# Side-chain changes in a minibinder against a Flavobacteriaceae acetyltransferase

The target was an acetyltransferase (GNAT) domain-containing protein from Flavobacteriaceae.

Target sequence: MRTYISSDKTLLDVDKIHDAIKSSYWGGYRTLEMTQKTIDSSICFGIYNEDDVQLGFGRVLTDGVVFAYIMDVIIFNGFRGKGLGKMLTQHILEYPEINKVHTVALKTMDAHGLYQAYGFEKVGDSKMWMAKDNATYDIQ

Starting minibinder: MEKIYKPAKHFDEDGEPILKIMEYTDDGGFRSYFFYSKEDLEEFLNDEENKEKNKDFKELLKELEELLKQ

Structure prediction before any mutation:
């Protein structure tokens, strides 16, 4: 078995990405046009098997200097529990446009252990971070 | 176009090492390849296209040997 990670957007299966995002706790409101717009404005990463079938996705919004926001990291159903999320996260954090950025941030409800292993910390008691956050989630 | 290949280790969900090869391009971007068996690694290394594009193929093999000793 072999897998690979690439930032080549021409390899992306936008329909699979969209379906996965719509099924997530954060993306139920996303239309296909919204998904495409987020892809167009981000550095995007796919993880693939040896037959070029996409197994997962992640994207980063960044200026390449000060701030990077990791979003929409998701392993597709049927491929979870195989370390693919760690592979993708490590690749993103090592990527040249991202690994030199002063602040890297993300939001997660259920993957804190994954990101803490790469040095992320909760910002709940920060004196410096402020957010006006209108996000809603499917967690009922 | 010429590619630079660098081996490294990664660890799966169970903490088992997985061998990876990073494929760099001139712009500093890279792909990561992950191999779960010796056979898959050998297939990758023996692919003539990979050999032709990798000008430092012997150095890759040497780095792989050192990495596997760790």
């Amino acid at each position: 078995m072999r897998t690979y990670i690439s930032s080549d957007k021409t390899l992306l299966d936008v329909d699979k990405i969209h379906d996965a995002i719509k099924s997530s706790y954060w993306g139920g409101y996303r239309t296909l046009e919204m998904t495409q717009k987020t892809i167009d404005s981000s550095i995007c990463f796919g993880i693939y098997n040896e037959d070029d079938v996409q197994l997962g996705f992640g994207r980063v919004l960044t200026d390449g200097v000060v701030f990077a926001y990791i979003m929409d990291v998701i392993i597709f159903n049927g491929f979870r529990g195989k370390g693919l999320g760690k592979m993708l996260t490590q690749h993103i954090l090592e990527y040249p446009e991202i690994n030199k950025v002063h602040t890297v941030a993300l939001k997660t409800m259920d993957a804190h252990g994954l990101y803490q292993a790469y040095g992320f910390e909760k910002v709940g008691d920060s004196k410096m971070w402020m957010a006006k956050d209108n996000a809603t989630y499917d967690i009922q | 176009m010429e590619k630079i290949y660098k081996p490294a280790k990664h660890f799966d969900e169970d903490g088992e090492p997985i061998l990876k090869i990073m494929e760099y391009t001139d712009d500093g971007g890279f792909r990561s390849y992950f191999f779960y068996s010796k056979e898959d690694l050998e297939e990758f290394l023996n692919d003539e296209e990979n050999k032709e594009k990798n000008k430092d193929f012997k150095e890759l093999l040497k780095e792989l040997e050192e990495l596997l000793k760790q």

Binding was never measured, and every structure and outcome described here came from a predictive model.

## The paired strand and its neighbouring loop

The first candidate introduced E13R/F30S into the starting design, which served as the current lead. The binder's Glu13 had rested on target Gly83, while Phe30, in its third strand, had packed against target His91, Glu94, Tyr95 and Pro96. With these changes, predicted binding became far looser, and the pair was dropped. No reliable complex emerged. Serine probably could not cover the surface that the ring had, although Arg13 may have contributed.

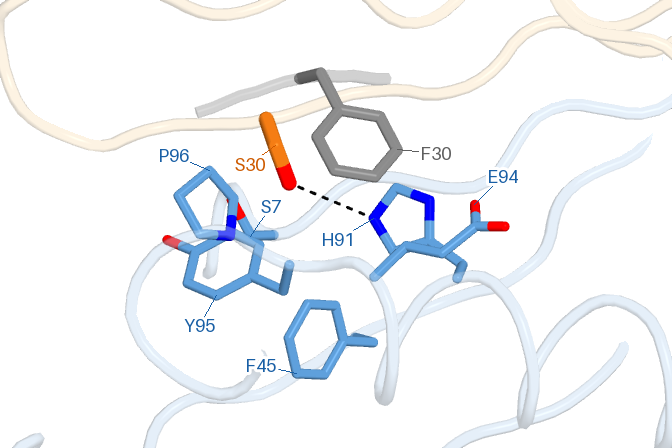
F30S near target His91, Glu94, Tyr95 and Pro96, with the old side chain gray, the new one orange and target residues blue. Throughout, dashed lines are the polar contacts of just the one model drawn; only those that persist from model to model count as bonds in the text.

D12A/E13D/F34D altered the binder's Asp12, which grazed target Lys86, Glu13 beside target Gly83, and Phe34, which paired with the backbone of target Thr3 and packed on Ile5 and Met87. This candidate was expected to bind much more weakly than the current lead and was discarded. Its placement was uncertain. Burying a carboxylate against hydrophobic side chains is costly, making Asp34 the likeliest cause.

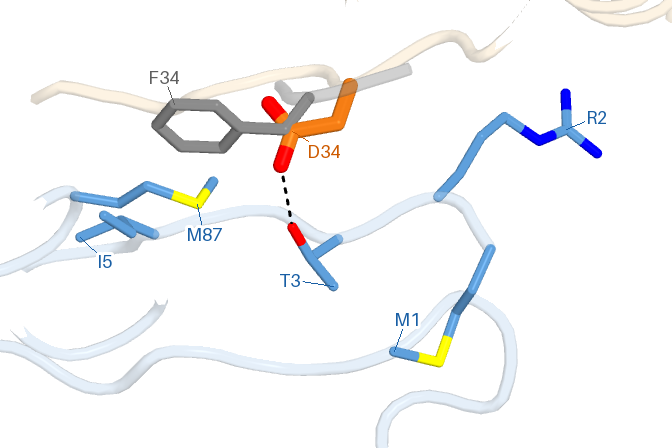
F34D beside target Thr3, Ile5 and Met87.

R31I/F34Y revisited binder Phe34 and also replaced Arg31, which had packed on and hydrogen-bonded to target Ser6. Its predicted affinity was higher, and it became the current lead. Ile31 lay against target Tyr4 and Ser6, while Tyr34 kept the contacts of phenylalanine. Isoleucine suits strands and offers a nonpolar face to a neighbouring ring, but neither change was tested alone.

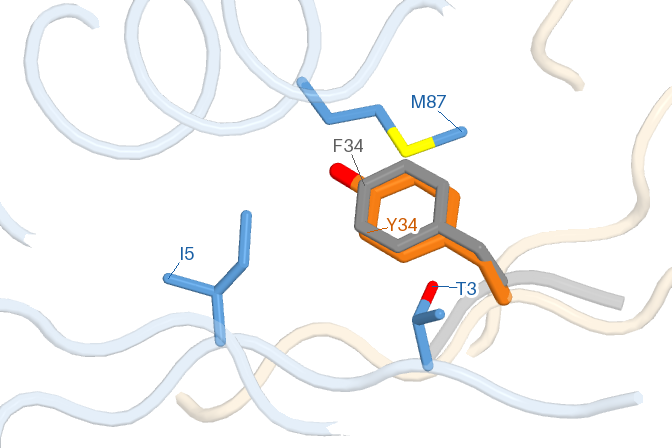
F34Y with target Thr3, Ile5 and Met87.

## The binder's first helix and the central contacts

L45M changed a residue in the binder's first helix that had no persistent contact with the target. The model expected binding to rise, and the change was carried forward. Met45 made no lasting contact either, so the interface did not explain the gain.

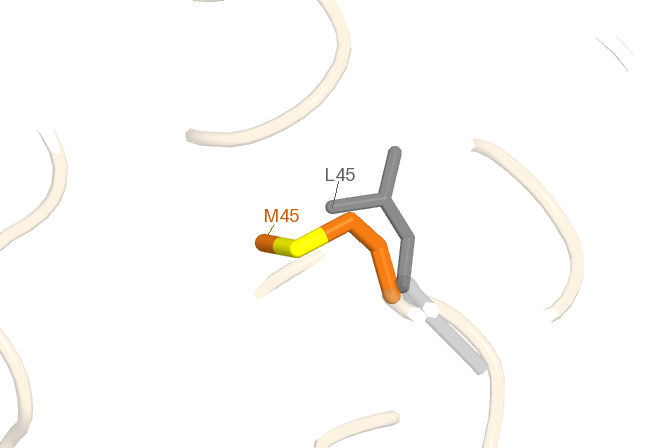
L45M, with no target residue near enough to be drawn.

Y34M replaced the binder tyrosine that paired with target Thr3 and now packed on Thr3, Ile5 and Met87. With methionine there, the candidate was predicted to underperform the current lead, so tyrosine stayed. Met34 preserved those contacts and also reached target Tyr4 and Ile47, while binder Glu43 gained a salt bridge to target Arg2. A flexible chain may have fitted this patch less firmly than a flat ring, despite its wider reach.

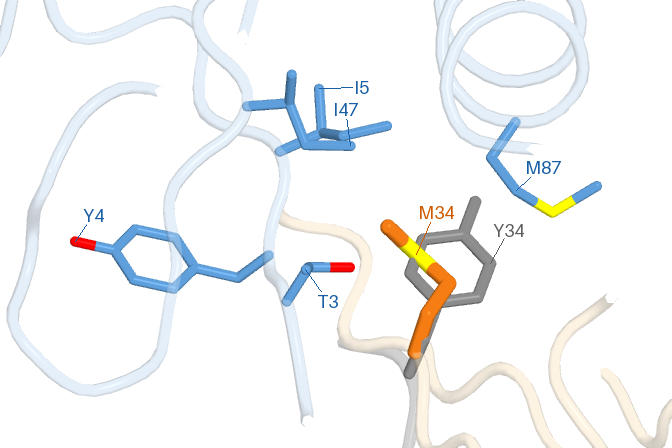
Y34M among target Thr3, Tyr4, Ile5, Ile47 and Met87.

H10R/F11I lay in a binder loop facing a target helix. His10 had packed on target Lys86 and Met87 and hydrogen-bonded to Gln90, and the backbone of Phe11 had bonded to Lys86. The pair appeared unfavorable to predicted binding and was set aside. Arg10 only brushed Gln90, Ile11 made no stable contact, and binder Tyr34 lost its packing on target Thr3. The loop seemed to have loosened, perhaps partly because arginine brought positive charge near Lys86.

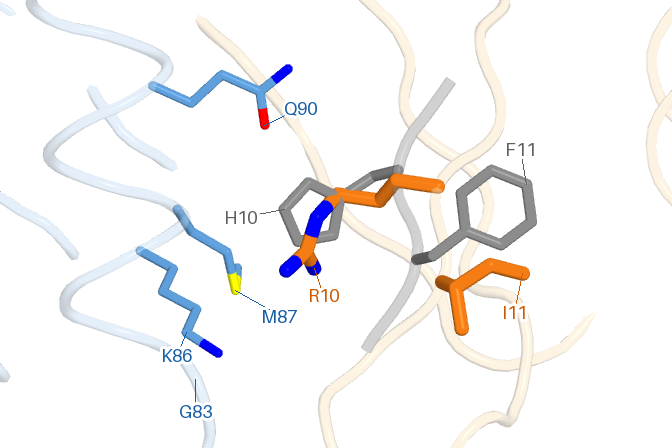
H10R/F11I facing target Gly83, Lys86, Met87 and Gln90.

H10L/Y33E/F44V combined another substitution of binder His10, the partner of target Gln90, with replacement of Tyr33 and Phe44, which had packed on target Tyr4 and Arg2, respectively. Introducing them gave far looser modelled binding, and none was kept. The model could not place this binder with confidence. Losing a hydrogen-bonding side chain and both aromatic rings plausibly weakened several parts of the interface together.

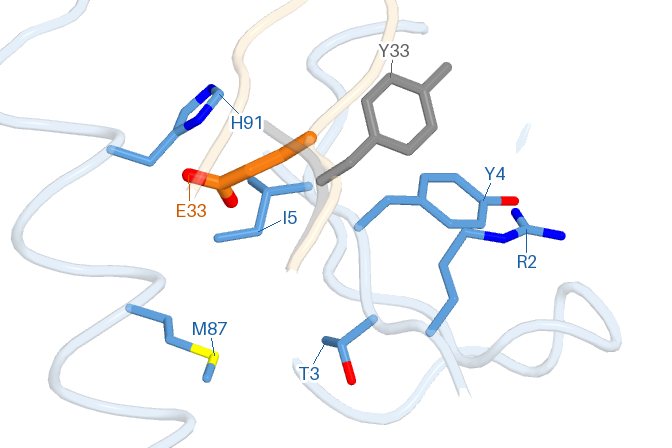
Y33E overlaid on the earlier design's pose, near target Arg2, Thr3 and Tyr4.

Y34W put a larger ring where the binder's tyrosine met target Thr3, Ile5 and Met87. It was expected to bind more weakly than the current lead and was not retained. Trp34 kept the backbone pairing but packed only on Met87. Binder Ile18 reached Met87 as His10 left it, and binder Tyr36 gained a hydrogen bond to the backbone of target Lys82. This rearrangement suggested that the indole was too bulky for the site.

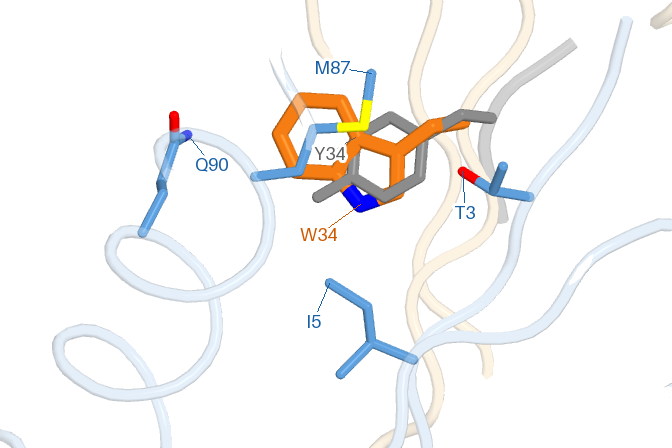
Y34W beside target Thr3, Ile5, Met87 and Gln90.

## Polar contacts around the sheet

K20E/S32N/Y33R changed the binder's Lys20, which formed a salt bridge with target Glu94; Ser32, which paired with the backbone of target Ile5 and hydrogen-bonded to His91; and Tyr33, which lay on target Tyr4. Computed affinity was far lower, and the current lead stood. No dependable arrangement was found. Glu20 could have repelled Glu94, Asn32 could have crowded the strand pairing, and Arg33 sat near target Arg2, but these effects could not be separated.

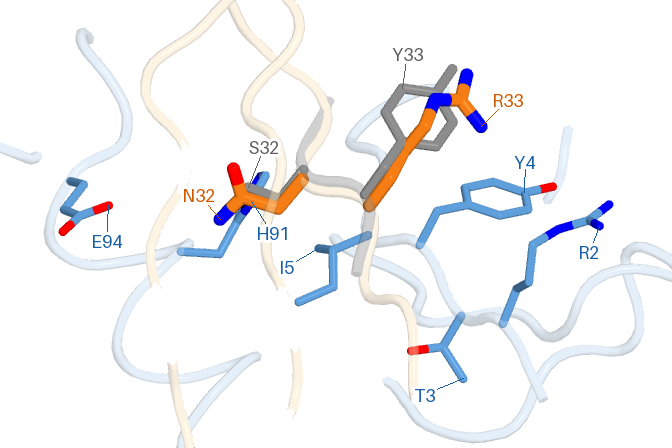
S32N/Y33R near target Arg2, Tyr4, Ile5 and His91.

E2K/E13D/G29R involved the binder's Glu2, which had no regular target partner, Glu13 on target Gly83, and Gly29, which lightly touched target Tyr95 and Pro96. The model expected binding to rise, and this candidate became the current lead. Asp13 formed a salt bridge with target Lys86, and Arg29 packed on Tyr95 while forming one with Glu97. Lys2 stayed off the interface. Complementary charges at both edges were a plausible explanation, though no change was isolated. The result also made Asp13 a less likely culprit in D12A/E13D/F34D.

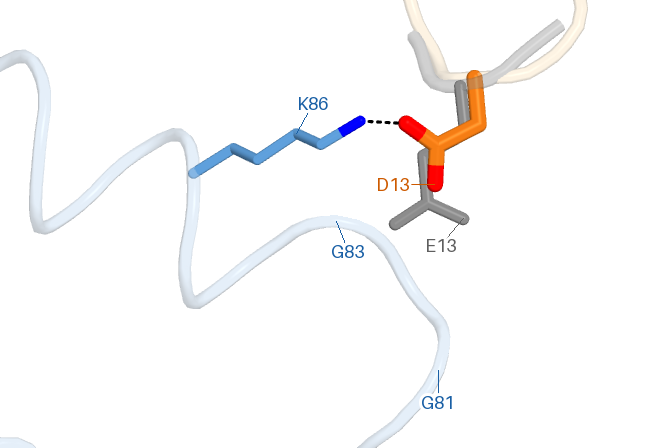
E13D beside target Gly81, Gly83 and Lys86.

K20R replaced a lysine in the binder's second strand that by then only skimmed target Gln90 and Glu94. With arginine included, the candidate was predicted to fall far behind the current lead, and lysine remained. Arg20 packed on Gln90 and formed a salt bridge with Glu94, while binder Phe11 and Glu16 gained contacts around the same helix. However, binder Tyr34 lost its packing on target Thr3, and Tyr36 lost its hydrogen bond to that residue. The binder may have tilted toward the helix at the strand's expense.

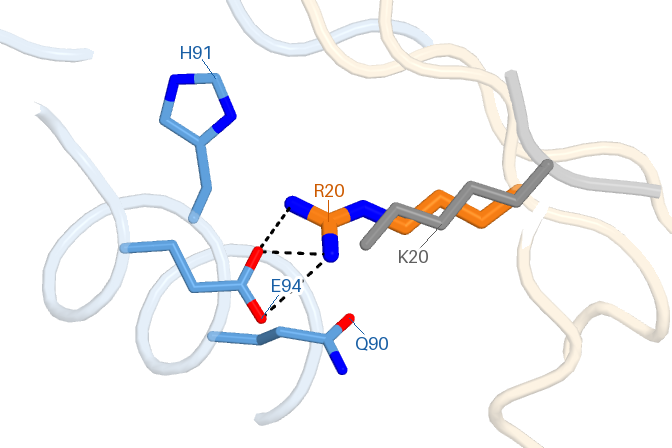
K20R facing target Gln90, His91 and Glu94.

F35Y added a hydroxyl to the binder ring that packed on target Arg2. This appeared strongly unfavorable to predicted binding and was not adopted. The model found no convincing complex, leaving no contacts to explain the result. The hydroxyl may have lacked room or a polar partner.

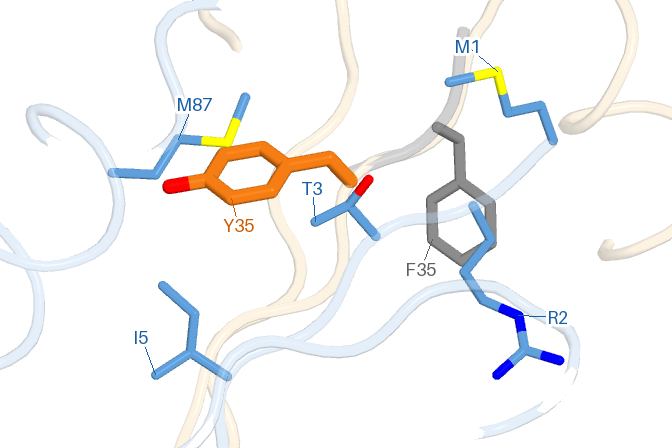
F35Y laid onto the earlier design's pose, near target Met1, Arg2 and Thr3.

## The binder's second strand and the interface margins

P7V/M22R changed binder Pro7, which had no sustained target contact, and Met22, which just reached target Glu94. Modelled binding became much looser, and both were dropped. Arg22 packed against Glu94 and formed a salt bridge with it, while Val7 stayed clear of the target. Binder His10 lost its hydrogen bond to target Gln90, Tyr34 its packing on target Thr3, and Tyr36 its bond to Thr3. Removing proline may have altered the approach to the His10 loop.

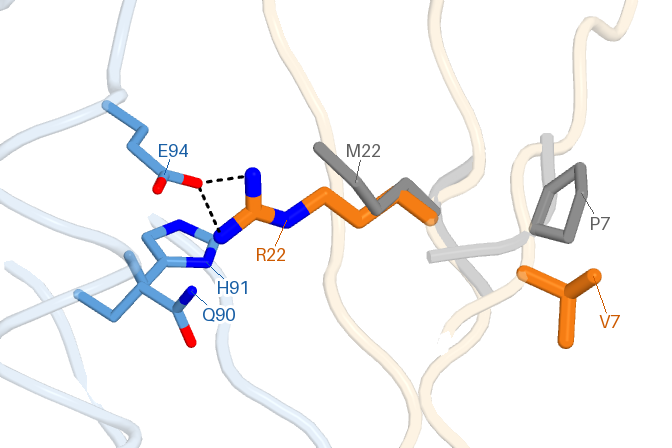
M22R in the P7V/M22R candidate, with target Gln90, His91 and Glu94.

M1G/M22R/E65D made the same change opposite target Glu94, alongside changes to binder Met1 and Glu65, neither of which had a stable target contact. It was expected to bind more weakly than the current lead and was set aside. Arg22 again packed on Glu94 and formed the salt bridge, while Gly1 and Asp65 gained no partners. The contacts did not explain the decline, but the recurring salt bridge had been insufficient in either background.

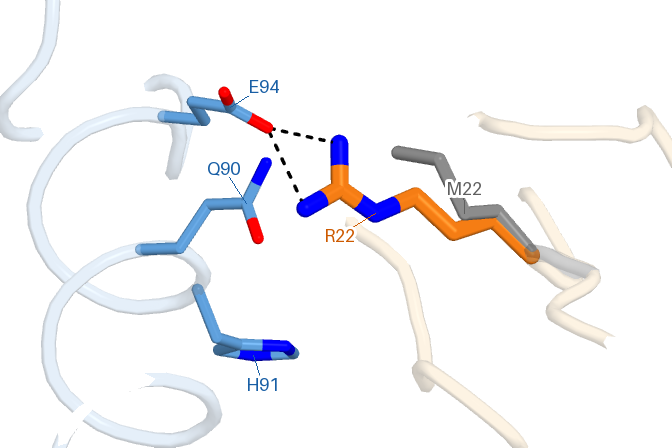
M22R near target Gln90, His91 and Glu94.

D13F/D40P replaced binder Asp13, the salt-bridge partner of target Lys86, and Asp40, which packed on target Met1 and hydrogen-bonded to its backbone. Predicted affinity was far lower, so both aspartates were kept. Phe13 merely grazed target Gly83, and Pro40 packed on Met1 without the hydrogen bond. The binder also lost the packing of Tyr34 and the hydrogen bond of Tyr36 at target Thr3, and Phe44 left target Arg2. The aspartates had probably helped to hold these regions in position.

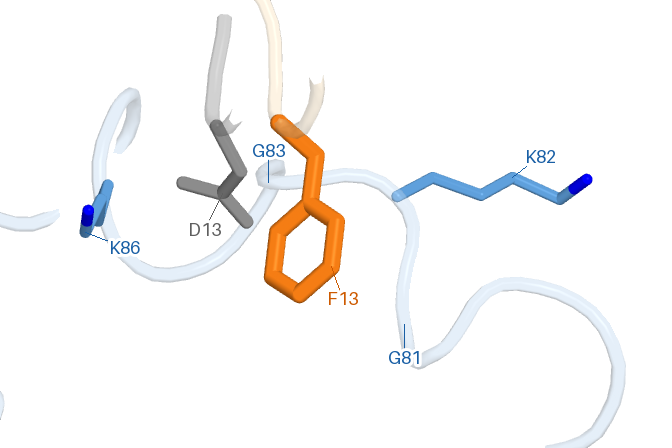
D13F beside target Gly81, Lys82, Gly83 and Lys86.

H10I/R29D/S32Y altered the binder's His10, bonded to target Gln90; Arg29, engaged with target Tyr95 and Glu97; and Ser32, bonded to target Ile5 and His91. The model expected binding to fall sharply, and the changes were discarded. The candidate had no well-defined position on the target. Isoleucine could not supply histidine's hydrogen bond, aspartate probably repelled Glu97, and tyrosine may have been too large for serine's space.

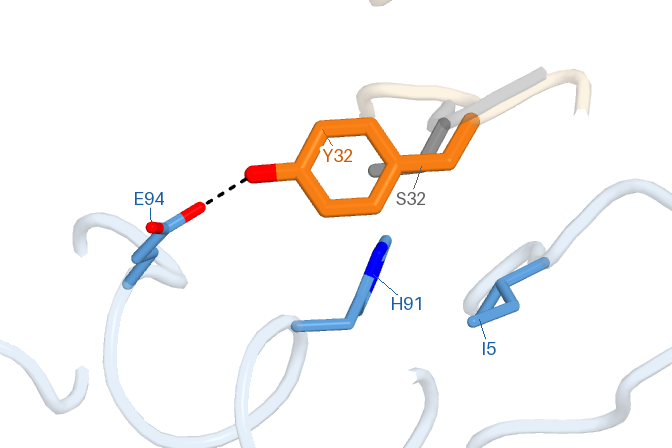
S32Y near target Ile5, His91 and Glu94.

F44Q replaced the ring in the binder's first helix that packed on target Arg2. With glutamine there, the candidate was predicted to underperform the current lead by a wide margin and was not kept. No trustworthy complex was obtained. The ring may have provided a flat surface for arginine, supported the binder's own fold, or both.

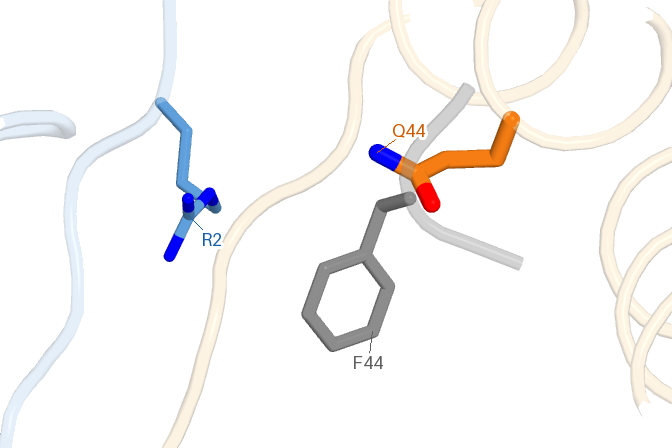
F44Q superimposed on the earlier design's pose, beside target Arg2.

## The interface as a whole

The best design carried E2K/E13D/G29R/R31I/F34Y/L45M. Its predicted binding was far better than that of the starting design, and its interface was modelled with confidence.

Final minibinder: MKKIYKPAKHFDDDGEPILKIMEYTDDGRFISYYFYSKEDLEEFMNDEENKEKNKDFKELLKELEELLKQ

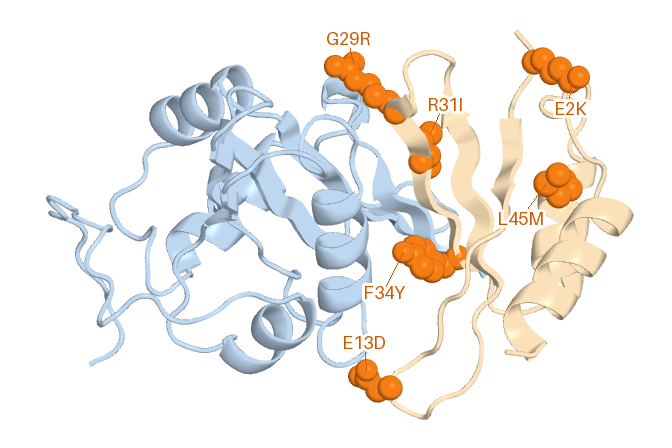
The final complex, with the target pale blue, the binder pale orange and side chains that differ from the start as orange spheres.

The predictions favored a binder strand paired with the target's first strand, through Ser32 with target Ile5 and Tyr34 with target Thr3. Position 32 appeared to need a small polar side chain able to reach target His91. At position 34, tyrosine packed on target Thr3 and Met87 and was preferred to methionine or tryptophan. Around this pairing, the favored design placed Phe30 on the target's His91, Glu94, Tyr95 and Pro96, Ile31 and Tyr33 on target Tyr4, and Tyr33, Phe35 and Phe44 against target Arg2. The single changes F35Y and F44Q gave the clearest grounds for keeping phenylalanine at those sites.

At the margins, the predictions favored polar partners: binder His10 for target Gln90, Asp13 for target Lys86, Arg29 for target Glu97, Tyr36 for target Thr3 and Asp40 for the backbone of target Met1. Most of this support came from combined changes. Met45 was also preferred, for reasons the contacts did not reveal. The predictions argued against acid at binder position 34, against stripping away the interface's aromatic rings, and against arginine at 20 or, less certainly, 22. A new salt bridge to target Glu94 never accompanied a predicted gain, and it often came with lost contacts at target Thr3.